# Reading antibody mutations against an XRE family regulator

The target is an XRE family transcriptional regulator from Conexibacter.

Target sequence: MAEPLHRERRALAIAVRELRARRALKQEEVGEAAGLGRNYLTTLESGRTNPSFDALVRIASGLGVPLSELTRIYEERLDD

Starting antibody Fv, with each chain numbered sequentially: VH: QVQLVQSGAEVKKPGSSVKVSCKASGYTSTNYTISWVRQAPGQGLEYLGIINMKSDGTNYNEKFKGRVTITADKSTSTAYMELSSLRSEDTAVYYCARDERISGPNFINLEVWGQGTMVTVSS VL: DVVMTQSPLSLPVTLGQPASISCRSSQSLVDSEGISILYWFQQRPGQSPRRLIYKASNRASGVPDRFSGSGSGTDFTLKISRVEAEDVGVYYCMQSLYFPPTFGQGTKLEIK

Computed backbone of the complex, before any changes:
Amino acid sequence: MAEPLHRERRALAIAVRELRARRALKQEEVGEAAGLGRNYLTTLESGRTNPSFDALVRIASGLGVPLSELTRIYEERLDD
Amino acid sequence: QVQLVQSGAEVKKPGSSVKVSCKASGYTSTNYTISWVRQAPGQGLEYLGIINMKSDGTNYNEKFKGRVTITADKSTSTAYMELSSLRSEDTAVYYCARDERISGPNFINLEVWGQGTMVTVSS
Amino acid sequence: DVVMTQSPLSLPVTLGQPASISCRSSQSLVDSEGISILYWFQQRPGQSPRRLIYKASNRASGVPDRFSGSGSGTDFTLKISRVEAEDVGVYYCMQSLYFPPTFGQGTKLEIK
């Protein structure tokens, strides 16, 4: 079994939080808009979730950005 | 045409709090944000925070260490900014600024500005 | 926070002459679509700031065509082709790609 991707999950959590902050959006609001449930972003932003590709697409849509912007921020935070 | 009208000038003592209002008029959309920006006398501009007027979602500049609170009364199209534990360096003109919420990936453009509210902190 | 550095901080200009203001950011302001998220504001004496340029090079509504913005990435310029008396004031660049939005120190334009 592959080890959890701790660095990657932390970078994704930071990227989602930063993009959510740009829009002054609540976690519940993004989760509902993405069709992922009210608590999904709470768990994701804590670094505990490995989202599917579908979930990432839905999260980006809920944040109001293209997936490419989400992954750009992710890569910047990965290189800390 | 959208106009932002702010409350009047305030004189406060150190350690107290101030609450500035910003009322949107002349436009009926509820899907917008209000940002708060300040300017100390003879100084530049400093961003404080933002509120989403539809959802009450907020985000704050970390520099203020939880001293700033932004709220909204949607029934009156009014945003409020409260700054607590006032210090003399908080003396500034406080501006509100508005953006349409759904305008693309980066909506903090500061499209429309209020007239400013002078807050003076002195003993 | 992204640091925005303007130069010069004071800019005396003869009426009718060009003016140029530089803004540099501590990190790239380019989003995934290649757009630089950089703005210019003008603050005339005693007035609220007014947006001049959005997304590096686009003039806001009602802004005269003697104002132009250029640059990408980390280096940006605001140019006034021929300075008029009404252009007196302080000019600020701002980035909003990253939260919090941050401003340059301001450039005070004066007629000499």
């Amino acid at each position: 079994m592959a080890e959890p991707l701790h660095r990657e999950r932390r970078a994704l959590a930071i990227a989602v939080r930063e993009l959510r902050a740009r829009r002054a959006l609540k976690q519940e609001e993004v989760g509902e808009a993405a069709g992922l449930g009210r608590n999904y972003l709470t768990t994701l932003e804590s670094g505990r979730t490995n989202p599917s590709f579908d979930a990432l697409v839905r999260i980006a849509s809920g944040l109001g950005v293209p997936l490419s912007e989400l992954t750009r921020i992710y890569e910047e935070r990965l290189d800390d | 045409q959208v106009q932002l009208v702010q409350s009047g000038a305030e004189v406060k003592k150190p350690g107290s709090s101030v609450k500035v209002s910003c009322k949107a008029s002349g436009y009926t959309s509820t899907n917008y944000t209000i940002s708060w920006v300040r300017q100390a006398p003879g100084q530049g501009l400093e961003y404080l925070g933002i509120i989403n007027m539809k959802s009450d979602g907020t985000n704050y500049n970390e520099k203020f260490k939880g001293r700033v609170t932004i709220t909204a009364d949607k029934s009156t199209s009014t945003a409020y900014m409260e700054l607590s534990s006032l210090r003399s360096e908080d003396t500034a003109v406080y501006y509100c600024a508005r953006d349409e919420r759904i305008s693309g990936p980066n909506f903090i453009n500061l499209e429309v500005w209020g007239q400013g509210t002078m807050v003076t902190v002195s003993s | 926070d992204v640091v925005m550095t303007q130069s010069p901080l004071s800019l005396p200009v003869t009426l009718g002459q060009p003016a140029s203001i530089s803004c540099r950011s501590s990190q790239s302001l380019v989003d995934s679509e290649g757009i630089s998220i950089l703005y210019w504001f003008q603050q005339r004496p005693g007035q609220s700031p007014r947006r001049l340029i959005y997304k590096a090079s686009n003039r806001a509504s009602g802004v005269p065509d003697r104002f132009s913005g250029s640059g990408s990435g980390t280096d940006f310029t605001l140019k006034i082709s021929r300075v008029e008396a009404e252009d007196v004031g302080v000019y600020y660049c701002m980035q909003s790609l990253y939260f919090p939005p941050t401003f340059g120190q301001g450039t005070k334009l004066e007629i000499k």

Every structure and effect on binding described here is a computational prediction, plausible perhaps, but not a measurement.

## 1. Light S32→R

The light S32→R mutation in CDR-L1 is predicted to be deleterious relative to the starting design. It replaces a small hydroxyl side chain with a long, positively charged one. Neither antibody can be placed reliably on the target, so contacts cannot explain the result. The starting design remains the running best.

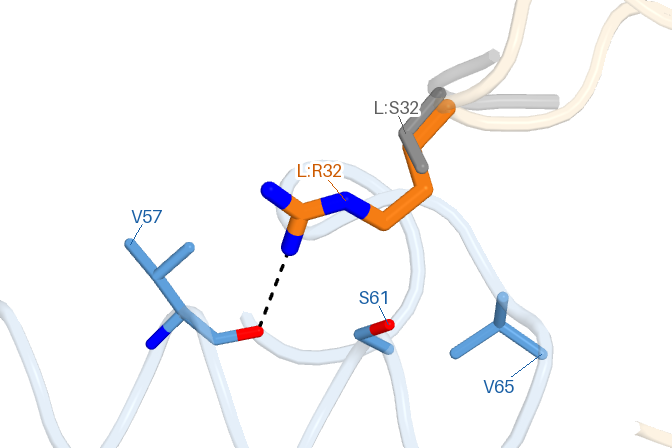
Light S32→R near target V57, S61 and V65, with the old binder laid onto the new pose, the old side chain in gray, the new one in orange and target residues in blue. In every panel, a dashed line is a polar contact in that particular model; some don't hold up in repeat predictions, and the text doesn't count them.

## 2. Heavy G57→N and heavy I102→T

Together, heavy G57→N in CDR-H2 and heavy I102→T in CDR-H3 are computed to be unfavorable. One gives a flexible glycine position a side chain, and the other makes a hydrophobic residue smaller and more polar. The binding mode stays uncertain, and this mutant cannot separate the two effects. Neither mutation is kept.

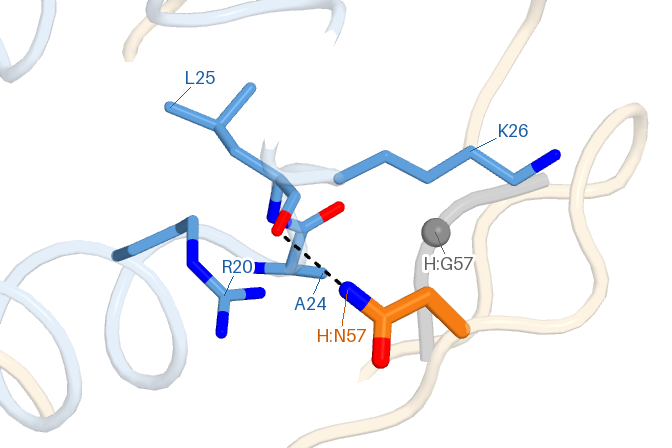
Heavy G57→N with target R20, A24, L25 and K26.

## 3. Light L97→K

With light L97→K in CDR-L3, the mutant is a poorer predicted binder than the running best and is set aside. Lysine brings a charge that is costly to bury, but without a dependable model of the complex, the cause remains open.

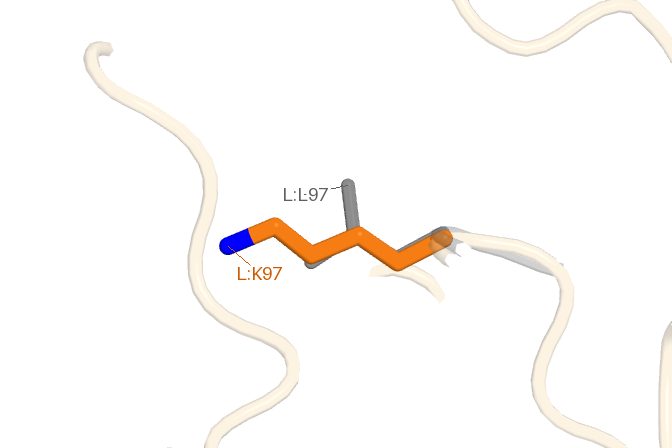
Light L97→K, with the old binder laid onto the new pose and no target residue close enough to draw.

## 4. Heavy G57→N

On its own, heavy G57→N is predicted to be damaging, so it needs no help from heavy I102→T to set the design back. There are still no trustworthy contacts to consult. Glycine takes little space and permits unusual backbone angles, and CDR-H2 may need either property. The glycine stays.

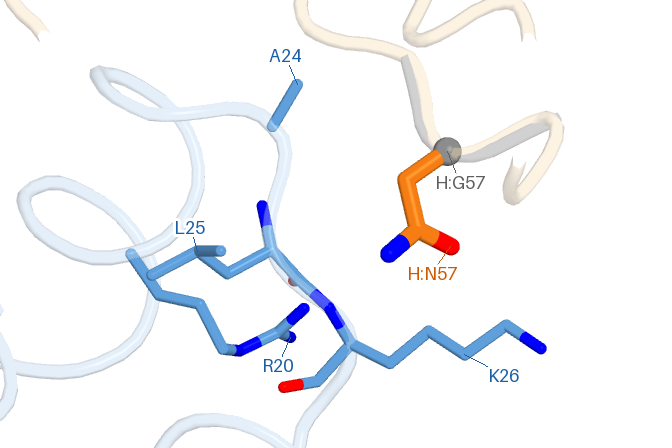
Heavy G57→N near target R20, A24, L25 and K26, with the old binder laid onto the new pose.

## 5. Heavy T58→V and light S32→E

Combining heavy T58→V in CDR-H2 with light S32→E in CDR-L1 is predicted to be deleterious. Valine swaps threonine's hydroxyl for a methyl, while glutamate adds length and negative charge. The antibody's placement is again unresolved, and neither mutation can be blamed individually. Both are dropped.

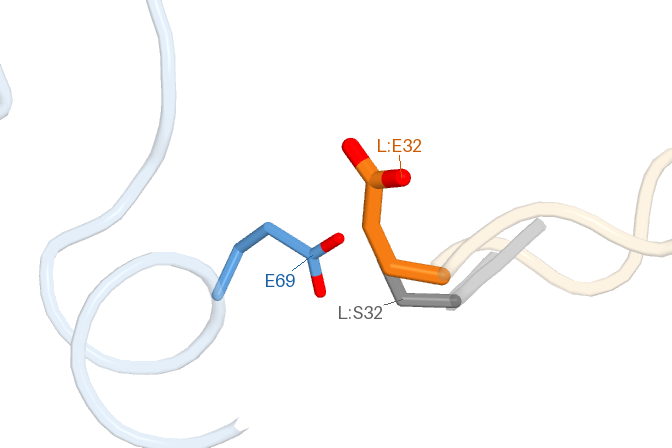
Light S32→E near target E69, with the old binder laid onto the new pose.

## 6. Heavy S55→H and light L97→W

The mutant carrying heavy S55→H in CDR-H2 and light L97→W in CDR-L3 is a poorer predicted binder. Both mutations introduce bulkier aromatic side chains, but the complex is too uncertain to show whether crowding is responsible. The starting design is still the running best.

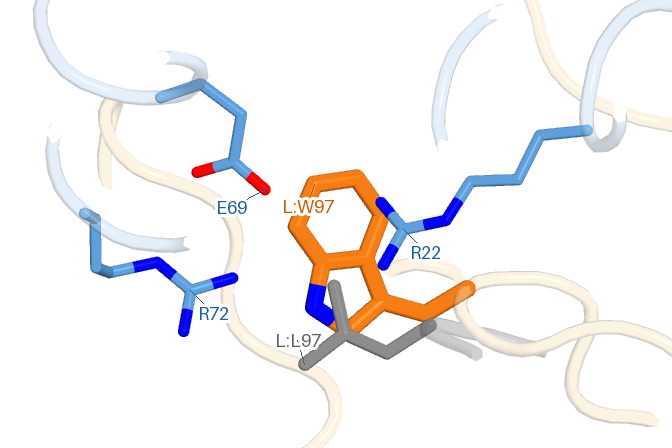
Light L97→W with target R22, E69 and R72.

## 7. Heavy G104→Y

Heavy G104→Y in CDR-H3 is predicted to be beneficial and gives a new running best. With glycine, the antibody has no well-defined position on the target. With tyrosine it does, and the new residue rests against the target loop formed by G64, V65 and P66.

An aromatic ring suits this patch: valine and proline offer nonpolar surface, and the target's glycine leaves room for a close approach. This packing plausibly helps anchor the whole Fv.

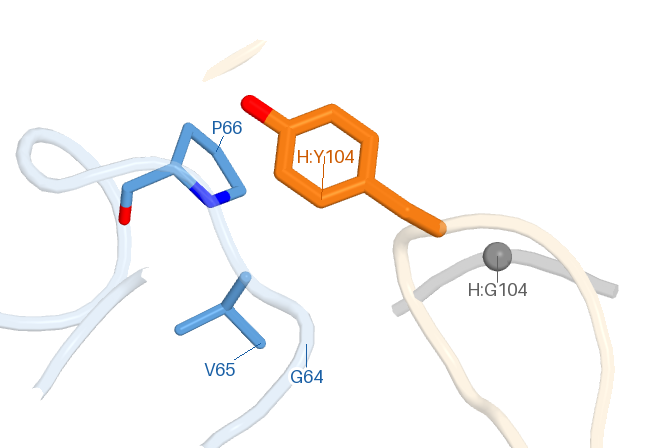
Heavy G104→Y with target G64, V65 and P66.

## 8. Heavy N52→D and heavy R101→S

Heavy N52→D in CDR-H2, paired with heavy R101→S in CDR-H3, is computed to be strongly unfavorable. In the running best, heavy N52 hydrogen bonds to the backbone of target R23 and lies against target A24, while heavy R101 forms a salt bridge with target E29. The mutant loses its defined binding mode and is discarded.

Aspartate resembles asparagine in shape but lacks its hydrogen bond donor, and serine has neither arginine's reach nor its charge. Either change, or both, could account for the loss.

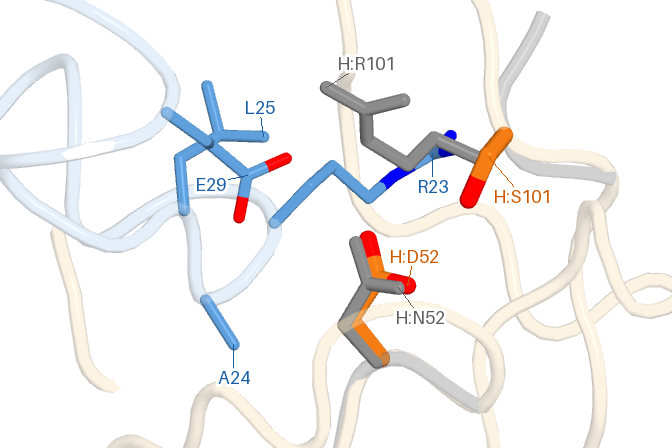
Heavy N52→D and heavy R101→S near target R23, A24, L25 and E29, with the mutant laid onto the earlier design's pose.

## 9. Light S32→T

Light S32→T is predicted to be severely damaging. In the running best, this CDR-L1 serine hydrogen bonds to target S68 and E69, with further bonds involving its own backbone and that of target E69. It also fits against both residues and target R72. With threonine, the antibody can no longer be placed with confidence.

Threonine keeps the hydroxyl, so its extra methyl probably crowds a tight site or misaligns the bonding network. The poorer mutants containing arginine or glutamate here are consistent with that reading. Serine is retained.

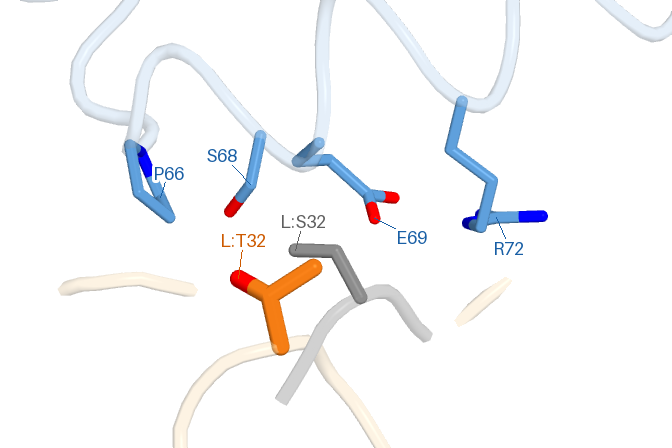
Light S32→T with target P66, S68, E69 and R72.

## 10. Heavy S55→Y

Heavy S55→Y in CDR-H2 yields a much poorer predicted binder. The serine hydrogen bonds to target E29 through its side chain and to target K26 through its backbone, whereas the mutant has no reliable binding mode.

Tyrosine carries its hydroxyl much farther from the backbone, on a ring that may not fit here. A need for a short polar residue would also agree with the earlier double mutant containing histidine. The running best is unchanged.

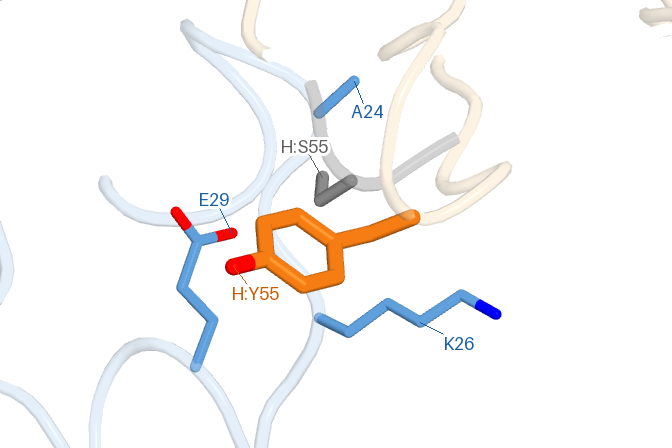
Heavy S55→Y with target A24, K26 and E29.

## 11. Heavy R101→L

In CDR-H3, heavy R101→L is predicted to be advantageous, and it joins heavy G104→Y in the running best. The salt bridge to target E29 disappears, and leucine instead packs against target R23. Elsewhere, light S32 loses its packing with target R72.

The target's arginine has a hydrocarbon stem that can make a good partner for leucine. Salt bridges compete with water, so the new packing may be worth more than the lost charge pair. Losing that bridge is therefore unlikely, by itself, to explain mutant 8.

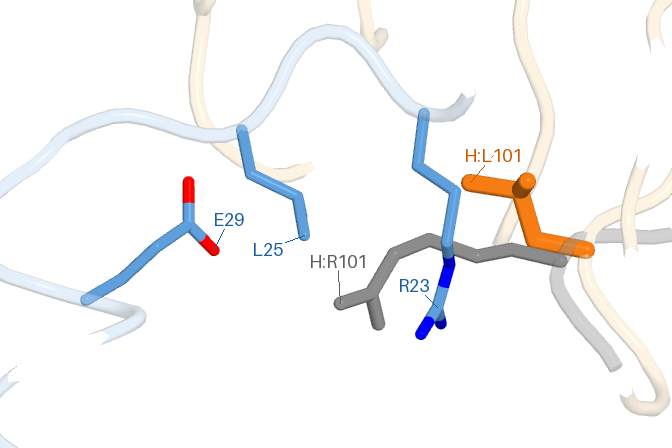
Heavy R101→L with target R23, L25 and E29.

## 12. Heavy P105→N and light V30→E

Heavy P105→N in CDR-H3 and light V30→E in CDR-L1 are together computed to be highly favorable, and both enter the running best. Heavy P105 has no consistent target contact, but the backbone of heavy N105 hydrogen bonds to the backbone of target G64. Light residue 30 only grazes target R72, before and after. Light Y98 loses its hydrogen bond to target E76.

Replacing proline frees the backbone and restores an amide hydrogen, either of which could enable the new bond. The glutamate might add a longer-range attraction to target R72. The contacts point more clearly to the heavy mutation, but neither is tested alone, so the credit belongs to the pair.

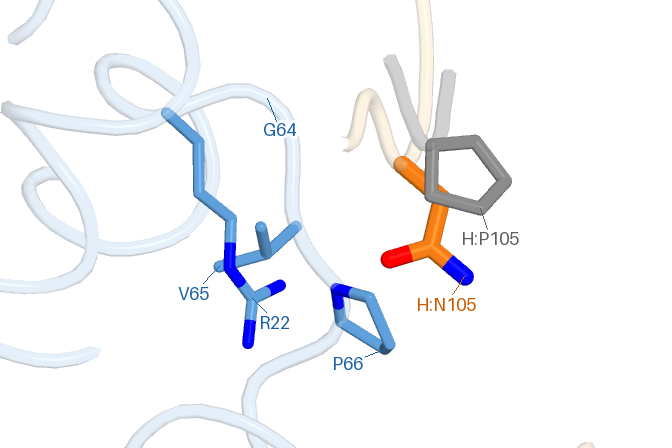
Heavy P105→N with target R22, G64, V65 and P66.

## 13. Heavy G57→D

Heavy G57→D in CDR-H2 is predicted to be strongly deleterious and is not kept. The glycine only brushes target A24 and K26, yet aspartate leaves the complex without a dependable arrangement, despite the nearby positive lysine.

Such light contacts do not explain so large an effect. Since uncharged asparagine is also unfavorable here, limited space or backbone geometry is a likelier cause than charge alone.

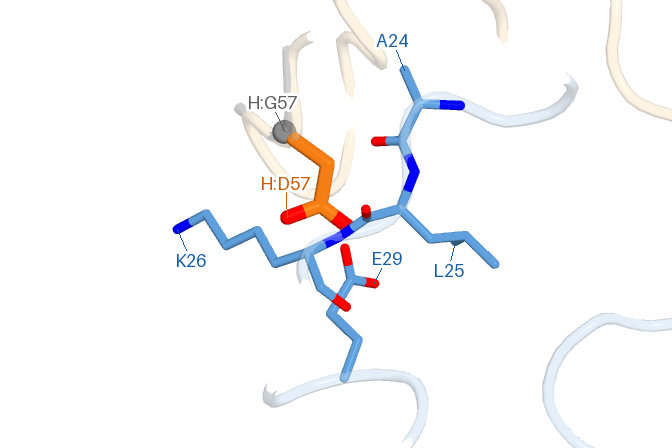
Heavy G57→D near target A24, L25, K26 and E29, with the mutant laid onto the earlier design's pose.

## 14. Heavy N106→Y and light D31→E

With heavy N106→Y in CDR-H3 and light D31→E in CDR-L1, the mutant is a far poorer predicted binder. Heavy N106 lies against target R23, whereas the tyrosine contacts target V65 and P66. Heavy Y104 loses its contact with target P66, heavy N105 its backbone bond to target G64, and light F99 its packing against target A21. Light Y98 regains its bond to target E76, and light residue 31 remains a negative charge close to target E69.

The new ring may compete with heavy Y104 for the same patch, although the longer light-chain acid could also contribute. Neither mutation is carried forward.

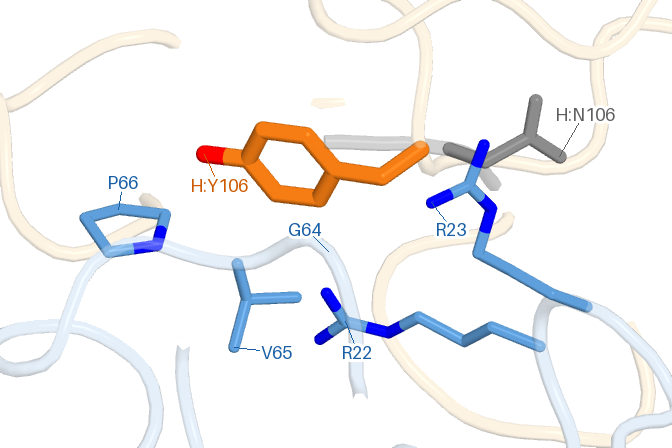
Heavy N106→Y with target R22, R23, G64, V65 and P66.

## 15. Heavy S103→K

Heavy S103→K in CDR-H3 is computed to be unfavorable. Serine makes glancing contact with target R23 and G64, while lysine finds no lasting partner. Heavy Y104 again loses target P66, and heavy N105 loses its backbone bond to target G64.

Hydrogen bonds gained between heavy N106 and the backbone of target G64, and between light Y98 and target E76, apparently do not compensate. The small serine may help the loop position its neighbors, and it stays in the running best.

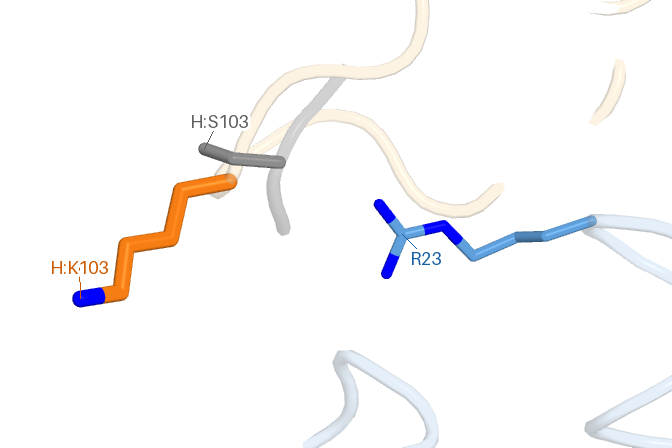
Heavy S103→K with target R23.

## 16. Light D31→L

Light D31→L in CDR-L1 is predicted to be highly damaging and is rejected. The aspartate sits close to target E69, so removing its charge might be expected to relieve repulsion. Instead, the binding mode becomes uncertain.

The contacts do not explain this. One possibility is that the short polar side chain shapes CDR-L1 so that neighboring light S32 can make its hydrogen bonds.

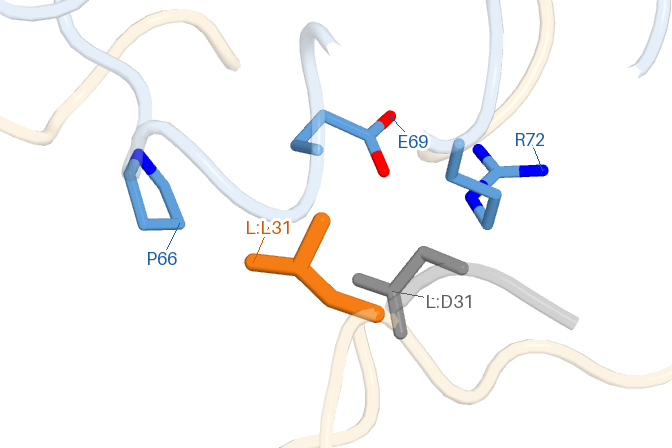
Light D31→L with target P66, E69 and R72.

## The overall best design

Mutant 12 is the best of the series. It carries heavy R101→L, G104→Y and P105→N with light V30→E, and is a far better predicted binder than the starting design, with a confidently modelled interface.

Final sequence: VH: QVQLVQSGAEVKKPGSSVKVSCKASGYTSTNYTISWVRQAPGQGLEYLGIINMKSDGTNYNEKFKGRVTITADKSTSTAYMELSSLRSEDTAVYYCARDELISYNNFINLEVWGQGTMVTVSS VL: DVVMTQSPLSLPVTLGQPASISCRSSQSLEDSEGISILYWFQQRPGQSPRRLIYKASNRASGVPDRFSGSGSGTDFTLKISRVEAEDVGVYYCMQSLYFPPTFGQGTKLEIK

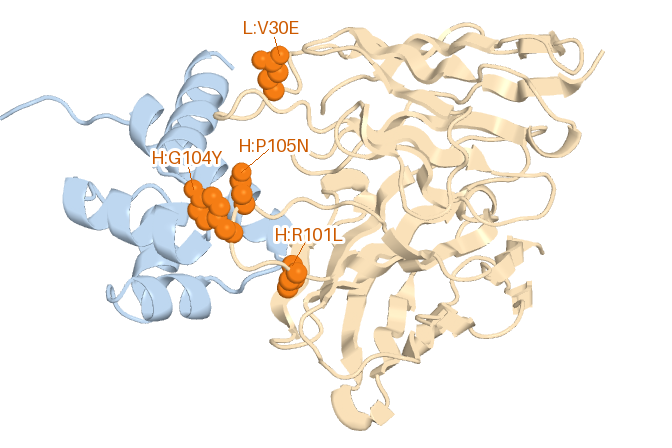
The whole final complex, with the target in pale blue, the binder in pale orange and side chains that differ from the start as orange spheres.

## What this target wants from a binder

In CDR-H3, the predictions favor an aromatic side chain at heavy 104 against target G64, V65 and P66, and a nonpolar one at heavy 101 against target R23. They also favor asparagine at heavy 105, bonded backbone to backbone with target G64, in combination with glutamate at light 30. Heavy I102 and N106 further engage target R23, while the hydrophobic heavy F107 and I108 cover target R22.

On either side, the preference is for compact hydrogen-bonding residues: serine at light 32 for target S68 and E69, and serine at heavy 55 for target K26 and E29. Heavy N52 bonds to the backbone of target R23, and heavy I50 and N59 contact target A24 and A21, respectively. In CDR-L3, light L97 meets target R22 and R72, light Y98 meets target R72 and R77, and light F99 meets target A21. Most of these supporting positions are not tested individually.

The predictions argue against enlarging light S32 or heavy S55, G57 and S103, placing lysine at light 97, or replacing light D31 with leucine. A second tyrosine at heavy 106 is suspect too, though it appears only in a double mutant. Overall, they favor preserving the fit of CDR-H3 against the target's G64 to P66 loop over collecting extra hydrogen bonds or charge pairs.